Mutating a minibinder against FlaF

The target is the bacterial flagellar protein FlaF: MQEATDAYTKVGKITRTPRDLEASLLLKAASQLQSIKDNWGSESEKLEEALLYNRKLWTIFMSTITQADNPMPIDVKNNIASLGAFVLHQTLVVQNGPGTSDMLTSLISINRELAAGLHASAA

The starting binder is: SARERLARTLRRLRVNLEGALRSFKRRLRELQREGGGEARREAAFVARLIRAVKVALGLVDQFEREVAA

Predicted starting complex, target first:
């Protein structure tokens, strides 16, 4: 019984709902970008990696969200895709431009809002 | 030109995001009218999406003004 309880605890920590997992990854991406924003002069080397992480995350998220077997209504899927298109565009703008810390604000905010929504819907 | 491509991209993003905002607002009203635990959880999700779309639209509006100037 103790062994089954321990496995259940580990499974509970590891096998979050899909929405909780997505939320935690969005918060991780936001945290990385926030740290770079707060330490712009000393962490600029990390910017490319954080932007790549965010781009990969949103690419995967858009792919999974818009799949036909996802039970969300089709108009919700399309509207999230529109938001994702903005995120990918803005990520490239920051990647390829002269960059200021203010350019990270929208990416951080969108990730945090989406994460909060995903987390709330999973409860 | 690069400027013209950027302007077209921003216009497409704005149109799609404005449509998403209207659609999300309509969905939110439906969920609030429906009631119940699951509808409330989905309403909370959609409300956060509305906030995120507004953030995106604010920046798109700013960039469109800069491109037009």
């Amino acid at each position: 019984m103790q062994e089954a309880t321990d496995a259940y605890t580990k499974v509970g920590k590891i096998t979050r709902t899909p929405r909780d997992l997505e939320a935690s990854l969005l918060l991780k991406a936001a945290s990385q970008l926030q740290s770079i924003k707060d330490n712009w002069g000393s962490e600029s080397e990390k910017l490319e990696e954080a932007l790549l992480y965010n781009r990969k995350l949103w690419t995967i998220f858009m792919s999974t969200i818009t799949q036909a077997d996802n039970p969300m209504p089709i108009d919700v899927k399309n509207n999230i895709a529109s938001l994702g298109a903005f995120v990918l565009h803005q990520t490239l703008v920051v990647q390829n431009g002269p960059g200021t810390s203010d350019m990270l604000t929208s990416l951080i905010s969108i990730n945090r809002e989406l994460a909060a929504g995903l987390h709330a819907s999973a409860a | 030109s690069a400027r013209e491509r950027l302007a077209r991209t921003l216009r497409r993003l704005r149109v799609n995001l404005e449509g998403a905002l209207r659609s999300f607002k309509r969905r939110l009203r439906e969920l609030q009218r429906e009631g119940g635990g699951e509808a409330r959880r989905e309403a909370a999700f959609v409300a956060r999406l509305i906030r995120a779309v507004k953030v995106a639209l604010g920046l798109v509006d700013q960039f469109e003004r800069e491109v037009a100037a």

All structures and binding effects described here come from computation, not from experiment.

1. Q: Give a verdict on mutating the binder's arginine 41 to histidine and arginine 51 to glutamate: tighter, looser, or the same predicted binding? A: Far looser, with no reliable placement on the target. In the starting design, our baseline, Arg41 rests against target Ser121 and Ala123, and Arg51 against target Glu113. Glu51 could repel that glutamate, but neither mutation is tested alone.

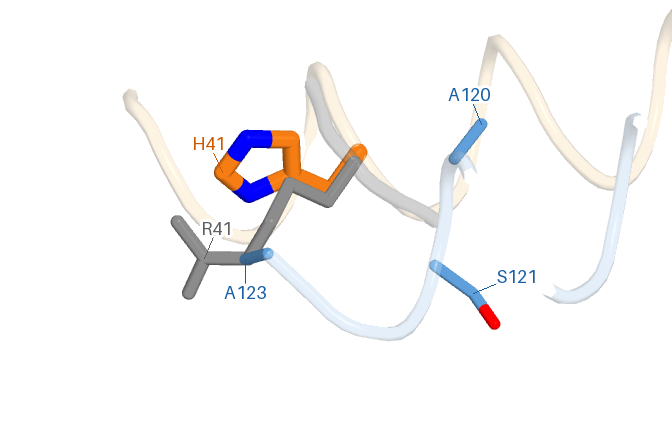
Arginine 41 to histidine near target Ser121 and Ala123, with the old side chain gray, the new one orange and target residues blue. Each close-up shows one of several predicted models, with close polar atoms joined by dashes; some don't hold up in repeat predictions, and the text doesn't count them.

2. Q: With arginine 48 to lysine and valine 53 to methionine, does the candidate retain less predicted affinity than the baseline? A: Yes, much less, and its placement is uncertain. Arg48 forms a salt bridge with target Glu113, while Val53 only grazes target Leu83. Lysine keeps the charge, so crowding by the longer methionine is plausible, though unproven.

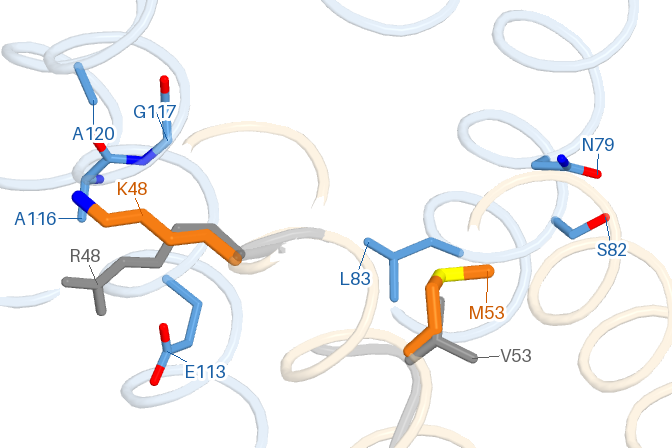
Arginine 48 to lysine and valine 53 to methionine, overlaid on the baseline pose near target Leu83 and Glu113.

3. Q: Is modelled binding preserved, improved, or reduced following alanine 52 to aspartate? A: Sharply reduced, and no convincing complex forms. Ala52, on the binder's second helix, nestles against target Leu83 and Ile110. Aspartate would probably bury a charge among these hydrophobic side chains, giving up water with nothing in return.

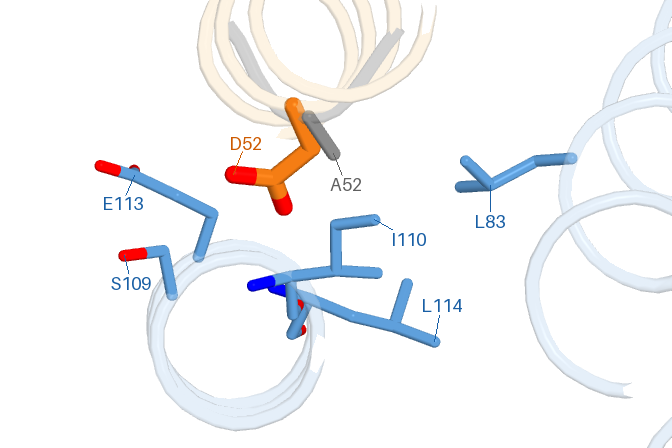
Alanine 52 to aspartate, overlaid on the baseline pose near target Leu83 and Ile110.

4. Q: Do phenylalanine 45 to tryptophan and valine 55 to aspartate weaken predicted binding? A: Yes, severely, leaving no dependable pose. Phe45 covers a largely hydrophobic target patch including Met72, Ile80, Leu114 and Leu118, and Val55 meets target Ser106, Ser109 and Ile110. Extra bulk at the first site, charge at the second, or both could be responsible.

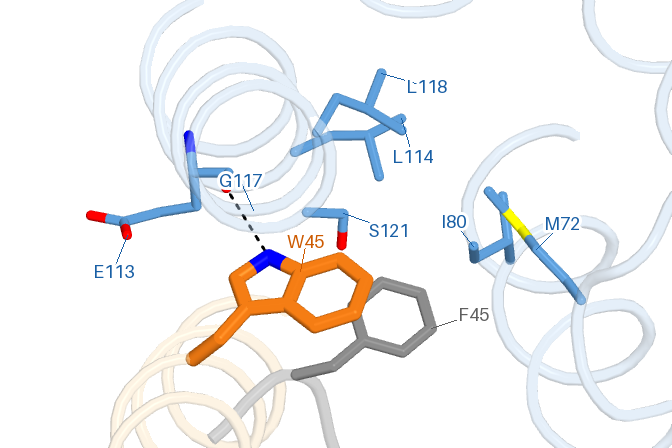
Phenylalanine 45 to tryptophan among target Met72, Ile80, Leu114 and Leu118.

5. Q: Could you tell me whether leucine 6 to tryptophan and phenylalanine 24 to tryptophan improve the computed affinity? A: No, it drops steeply, and the binder's position becomes unclear. On the first helix, Leu6 hardly reaches target His89, whereas Phe24 lies against target Val76 and Asn79. A larger ring may not fit there, though the pair cannot be separated.

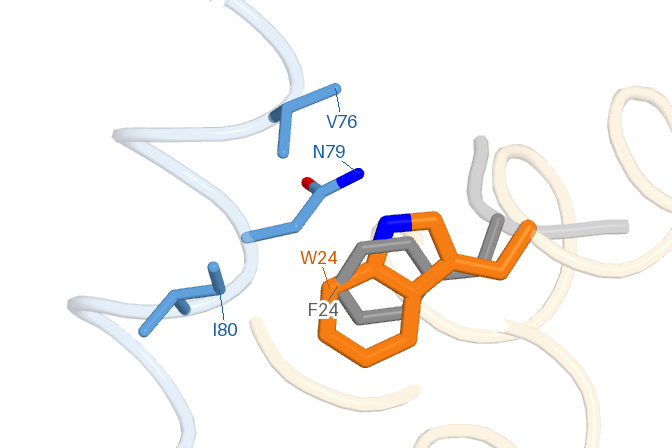
Phenylalanine 24 to tryptophan beside target Val76, Asn79 and Ile80.

6. Q: What is your verdict on leucine 59 to valine: tighter, looser, or the same? A: Tighter, by prediction, and this candidate becomes the baseline. On the second helix, Leu59 touches target Phe86 and Gln90, while Val59 keeps only Phe86. The shorter side chain may sit more comfortably against the ring, but the contacts alone do not explain the gain.

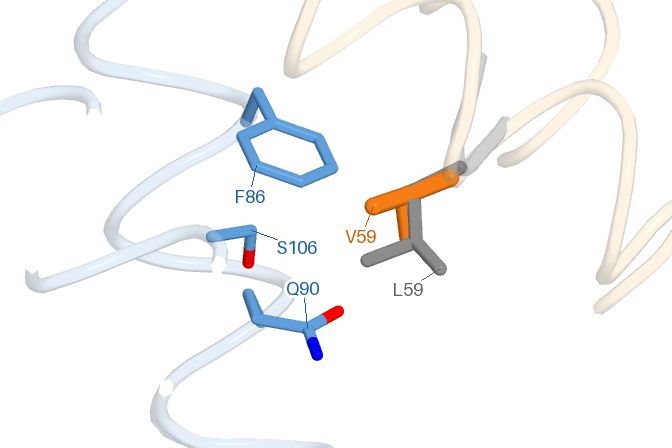
Leucine 59 to valine beside target Phe86 and Gln90.

7. Q: Does valine 55 to isoleucine leave less predicted affinity than the baseline has? A: No, about the same, so Val55 stays. Both side chains contact target Ser106, Ser109 and Ile110. The extra carbon apparently fits but finds no new partner.

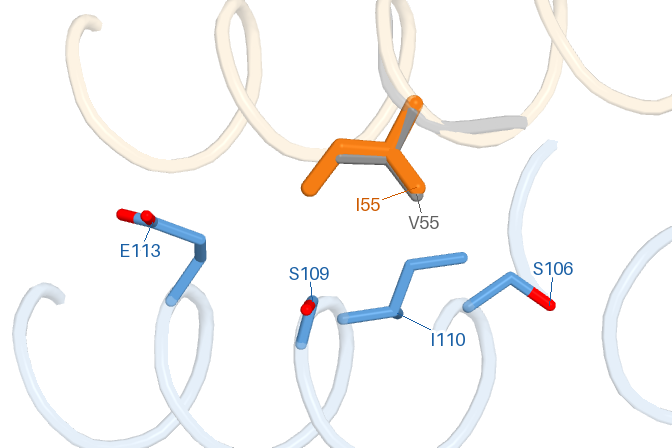
Valine 55 to isoleucine beside target Ser106, Ser109 and Ile110.

8. Q: Is computed binding preserved, improved, or reduced following leucine 31 to tyrosine? A: Improved, and Tyr31 joins the baseline. Leu31, on the first helix, has no lasting contact with the target, and tyrosine only brushes target Pro73. However, binder Arg27 now leans on Pro73 and forms a salt bridge with target Asp75. The benefit may be indirect, with tyrosine positioning its neighbour one helical turn away.

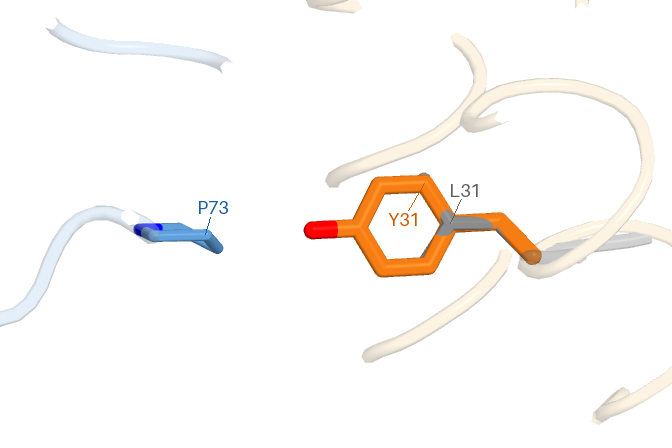
Leucine 31 to tyrosine near target Pro73.

9. Q: Do phenylalanine 45 to leucine and phenylalanine 63 to glutamine weaken modelled binding? A: No, they strengthen it, and both are carried forward. Leu45 keeps only target Gly117 and Leu118 from the broad patch under Phe45. Where Phe63 rests on target Gln90 and Val93, Gln63 hydrogen-bonds to target His89 and Gln90. Binder Arg27 also reaches target Val76. An amide plausibly suits the polar pair better than a ring does, but neither mutation can claim the gain alone.

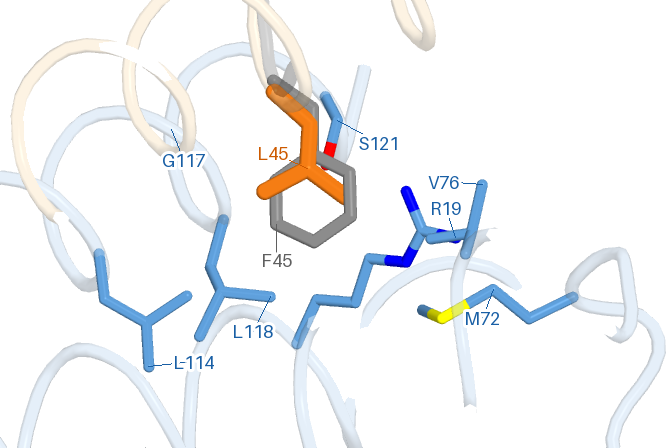
Phenylalanine 45 to leucine near target Met72, Leu114, Gly117 and Leu118.

10. Q: Would you tell me whether leucine 17 to isoleucine and leucine 49 to methionine improve predicted affinity? A: No, it is steady, and neither is kept. Position 17 trades target Ser82 for Phe86, while Met49 keeps target Ile80 and adds Leu114. These similarly sized hydrophobic replacements seem to rearrange the packing without improving it.

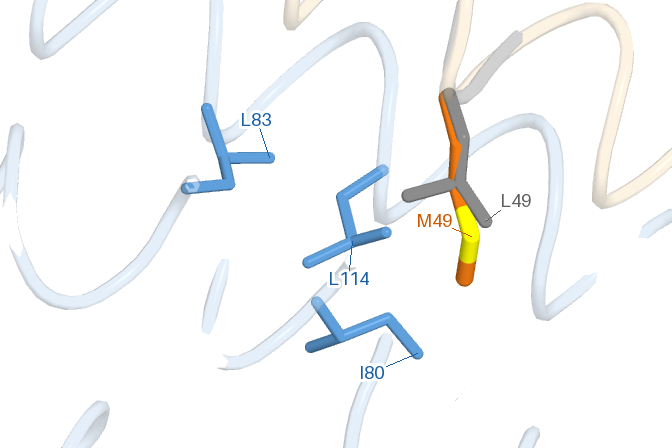
Leucine 49 to methionine beside target Ile80, Leu83 and Leu114.

11. Q: Give a verdict on leucine 49 to tryptophan: tighter, looser, or the same modelled binding? A: About the same, so Leu49 stays. Beyond target Ile80, tryptophan reaches Met72, Val76, Leu114 and Leu118, and hydrogen-bonds to the backbone of Leu114. Other binder residues gain contacts too. The cost of accommodating the ring may offset all this, since a longer contact list is no guarantee of a better fit.

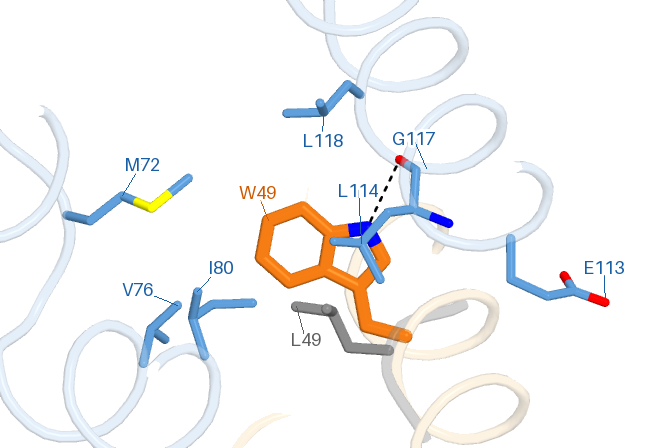
Leucine 49 to tryptophan among target Met72, Val76, Ile80, Leu114 and Leu118.

12. Q: With arginine 48 to histidine, does the candidate retain less computed affinity than the baseline? A: No, it retains about the same, and the baseline stands. Histidine replaces the salt bridge to target Glu113 with a hydrogen bond and still covers target Ala116 and Gly117. Binder Arg27 loses target Val76. A full positive charge at position 48 appears dispensable.

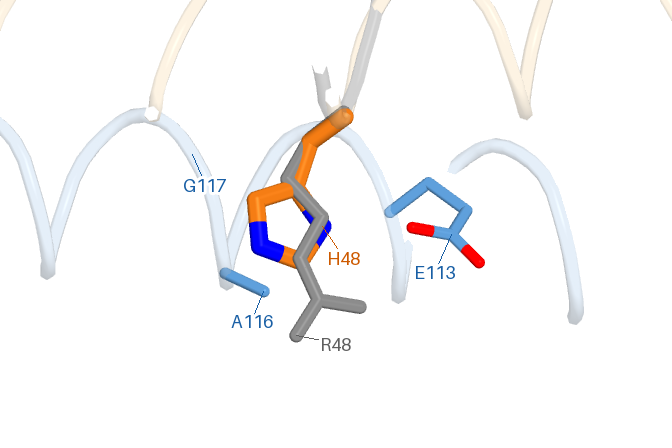
Arginine 48 to histidine beside target Glu113, Ala116 and Gly117.

13. Q: Is predicted binding preserved, improved, or reduced following arginine 48 to histidine together with valine 55 to threonine? A: Preserved, and neither is adopted. His48 again hydrogen-bonds to target Glu113, and Arg27 again leaves target Val76. Thr55 keeps target Ser106 and Ile110 but loses Ser109. Uncharged and shaped like valine, threonine probably suits this partly polar site well enough.

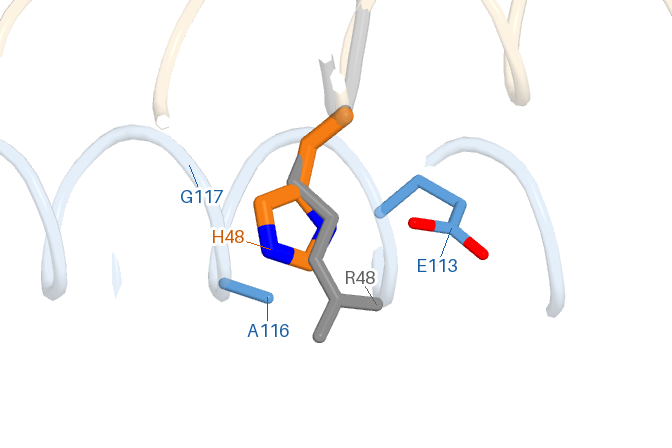
Arginine 48 to histidine in this candidate, with target Glu113, Ala116 and Gly117.

14. Q: Does leucine 49 to glutamate weaken modelled binding? A: Yes, drastically, and no trustworthy complex emerges. Leu49 lies against target Ile80. Since candidates with methionine or tryptophan here hold steady, the likely problem is charge in hydrophobic surroundings rather than size.

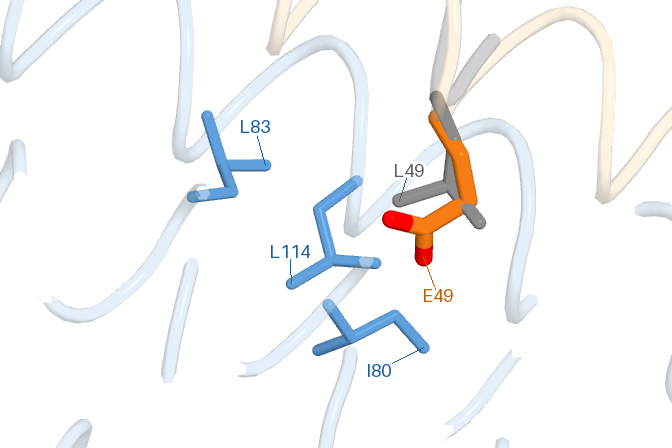
Leucine 49 to glutamate, overlaid on the baseline pose near target Ile80, Leu83 and Leu114.

15. Q: May I ask whether leucine 45 to tryptophan and alanine 52 to phenylalanine improve the expected affinity? A: No, it drops greatly. Trp45 keeps target Gly117 and swaps Leu118 for Leu114. Phe52 spreads beyond target Leu83 and Ile110 to Ser109, Glu113 and Leu114. Despite some gains elsewhere, binder Glu42 loses its salt bridge to target Arg19, and binder Phe24 and Val55 lose target Val76 and Ser109, respectively. One or both rings may be levering the binder out of position.

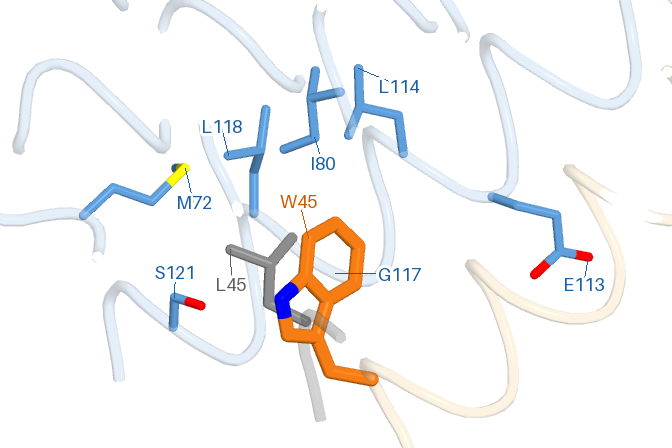
Leucine 45 to tryptophan near target Leu114, Gly117 and Leu118.

16. Q: Your verdict on arginine 48 to leucine: tighter, looser, or the same predicted binding? A: Much the same, so Arg48 remains. Leucine still lies along target Glu113, Ala116 and Gly117, without the salt bridge, while Arg27 loses target Val76. Covering this surface seems to be enough without pairing charges.

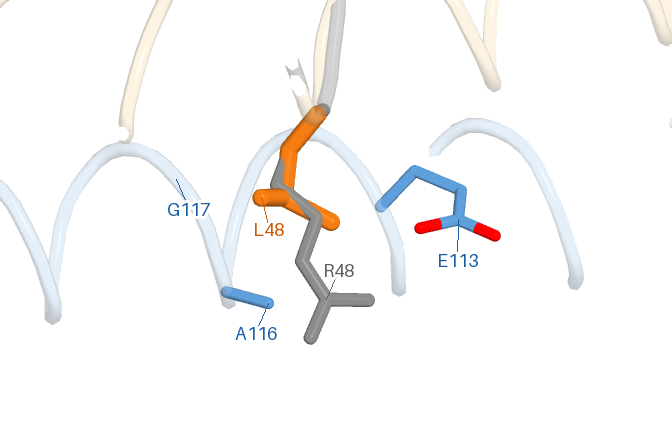
Arginine 48 to leucine beside target Glu113, Ala116 and Gly117.

17. Q: With arginine 27 to tryptophan and arginine 48 to tryptophan, does the candidate retain less modelled affinity than the baseline? A: Yes, it retains less, and is set aside. Trp27 still meets target Pro73 and Val76, and Trp48 target Glu113, Ala116 and Gly117, but the arginines' salt bridges to Asp75 and Glu113 disappear. Binder Arg26 pairs with Asp75 instead. Because position 48 tolerates losing its charge, the loss of Arg27 or the added bulk is the likelier cause.

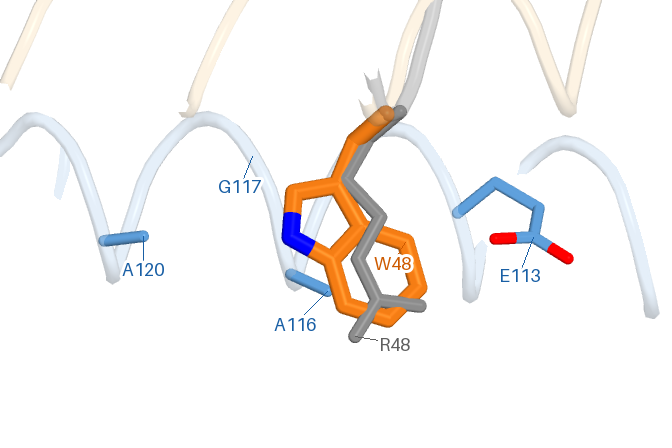
Arginine 48 to tryptophan beside target Glu113, Ala116 and Gly117.

The best design overall is candidate 9, which carries leucine 31 to tyrosine, phenylalanine 45 to leucine, leucine 59 to valine and phenylalanine 63 to glutamine. It is predicted to bind far better than the starting binder, and its sequence is: SARERLARTLRRLRVNLEGALRSFKRRLREYQREGGGEARREAALVARLIRAVKVALGVVDQQEREVAA

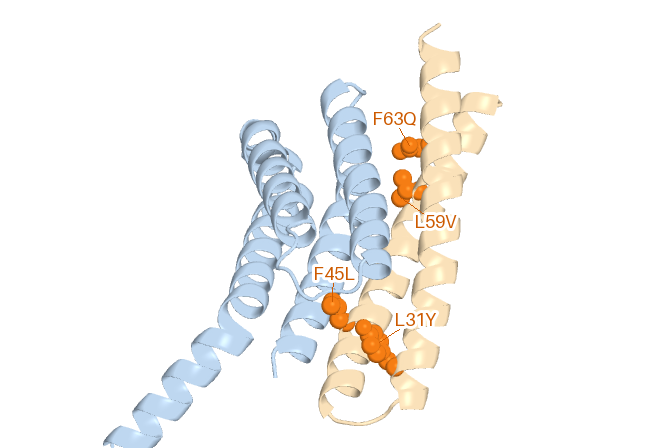
The whole final complex, with the target pale blue, the binder pale orange and the side chains that differ from the start as orange spheres.

What does FlaF want from a binder? The predictions favor modest hydrophobic side chains along the second helix: Leu45 on target Gly117 and Leu118, Leu49 on target Ile80, Ala52 on target Leu83 and Ile110, Val55 on that same isoleucine, and Val59 on target Phe86. The first helix adds Phe24 against target Val76 and Asn79. Positions 48, 49 and 55 accept several uncharged alternatives, without predicted gain.

Around this core, the favored design has polar partners: Arg27 for target Asp75, apparently helped by Tyr31, and Gln63 for target His89 and Gln90. Binder Glu42 and Arg51 pair with target Arg19 and Glu113, though none of these polar contacts is tested alone. The predictions argue most clearly against acidic residues at positions 49 and 52. Less certainly, because the mutations come in pairs, they also disfavor acids at 51 and 55, methionine at 53, tryptophan at 24, 27 or 45, and phenylalanine at 52.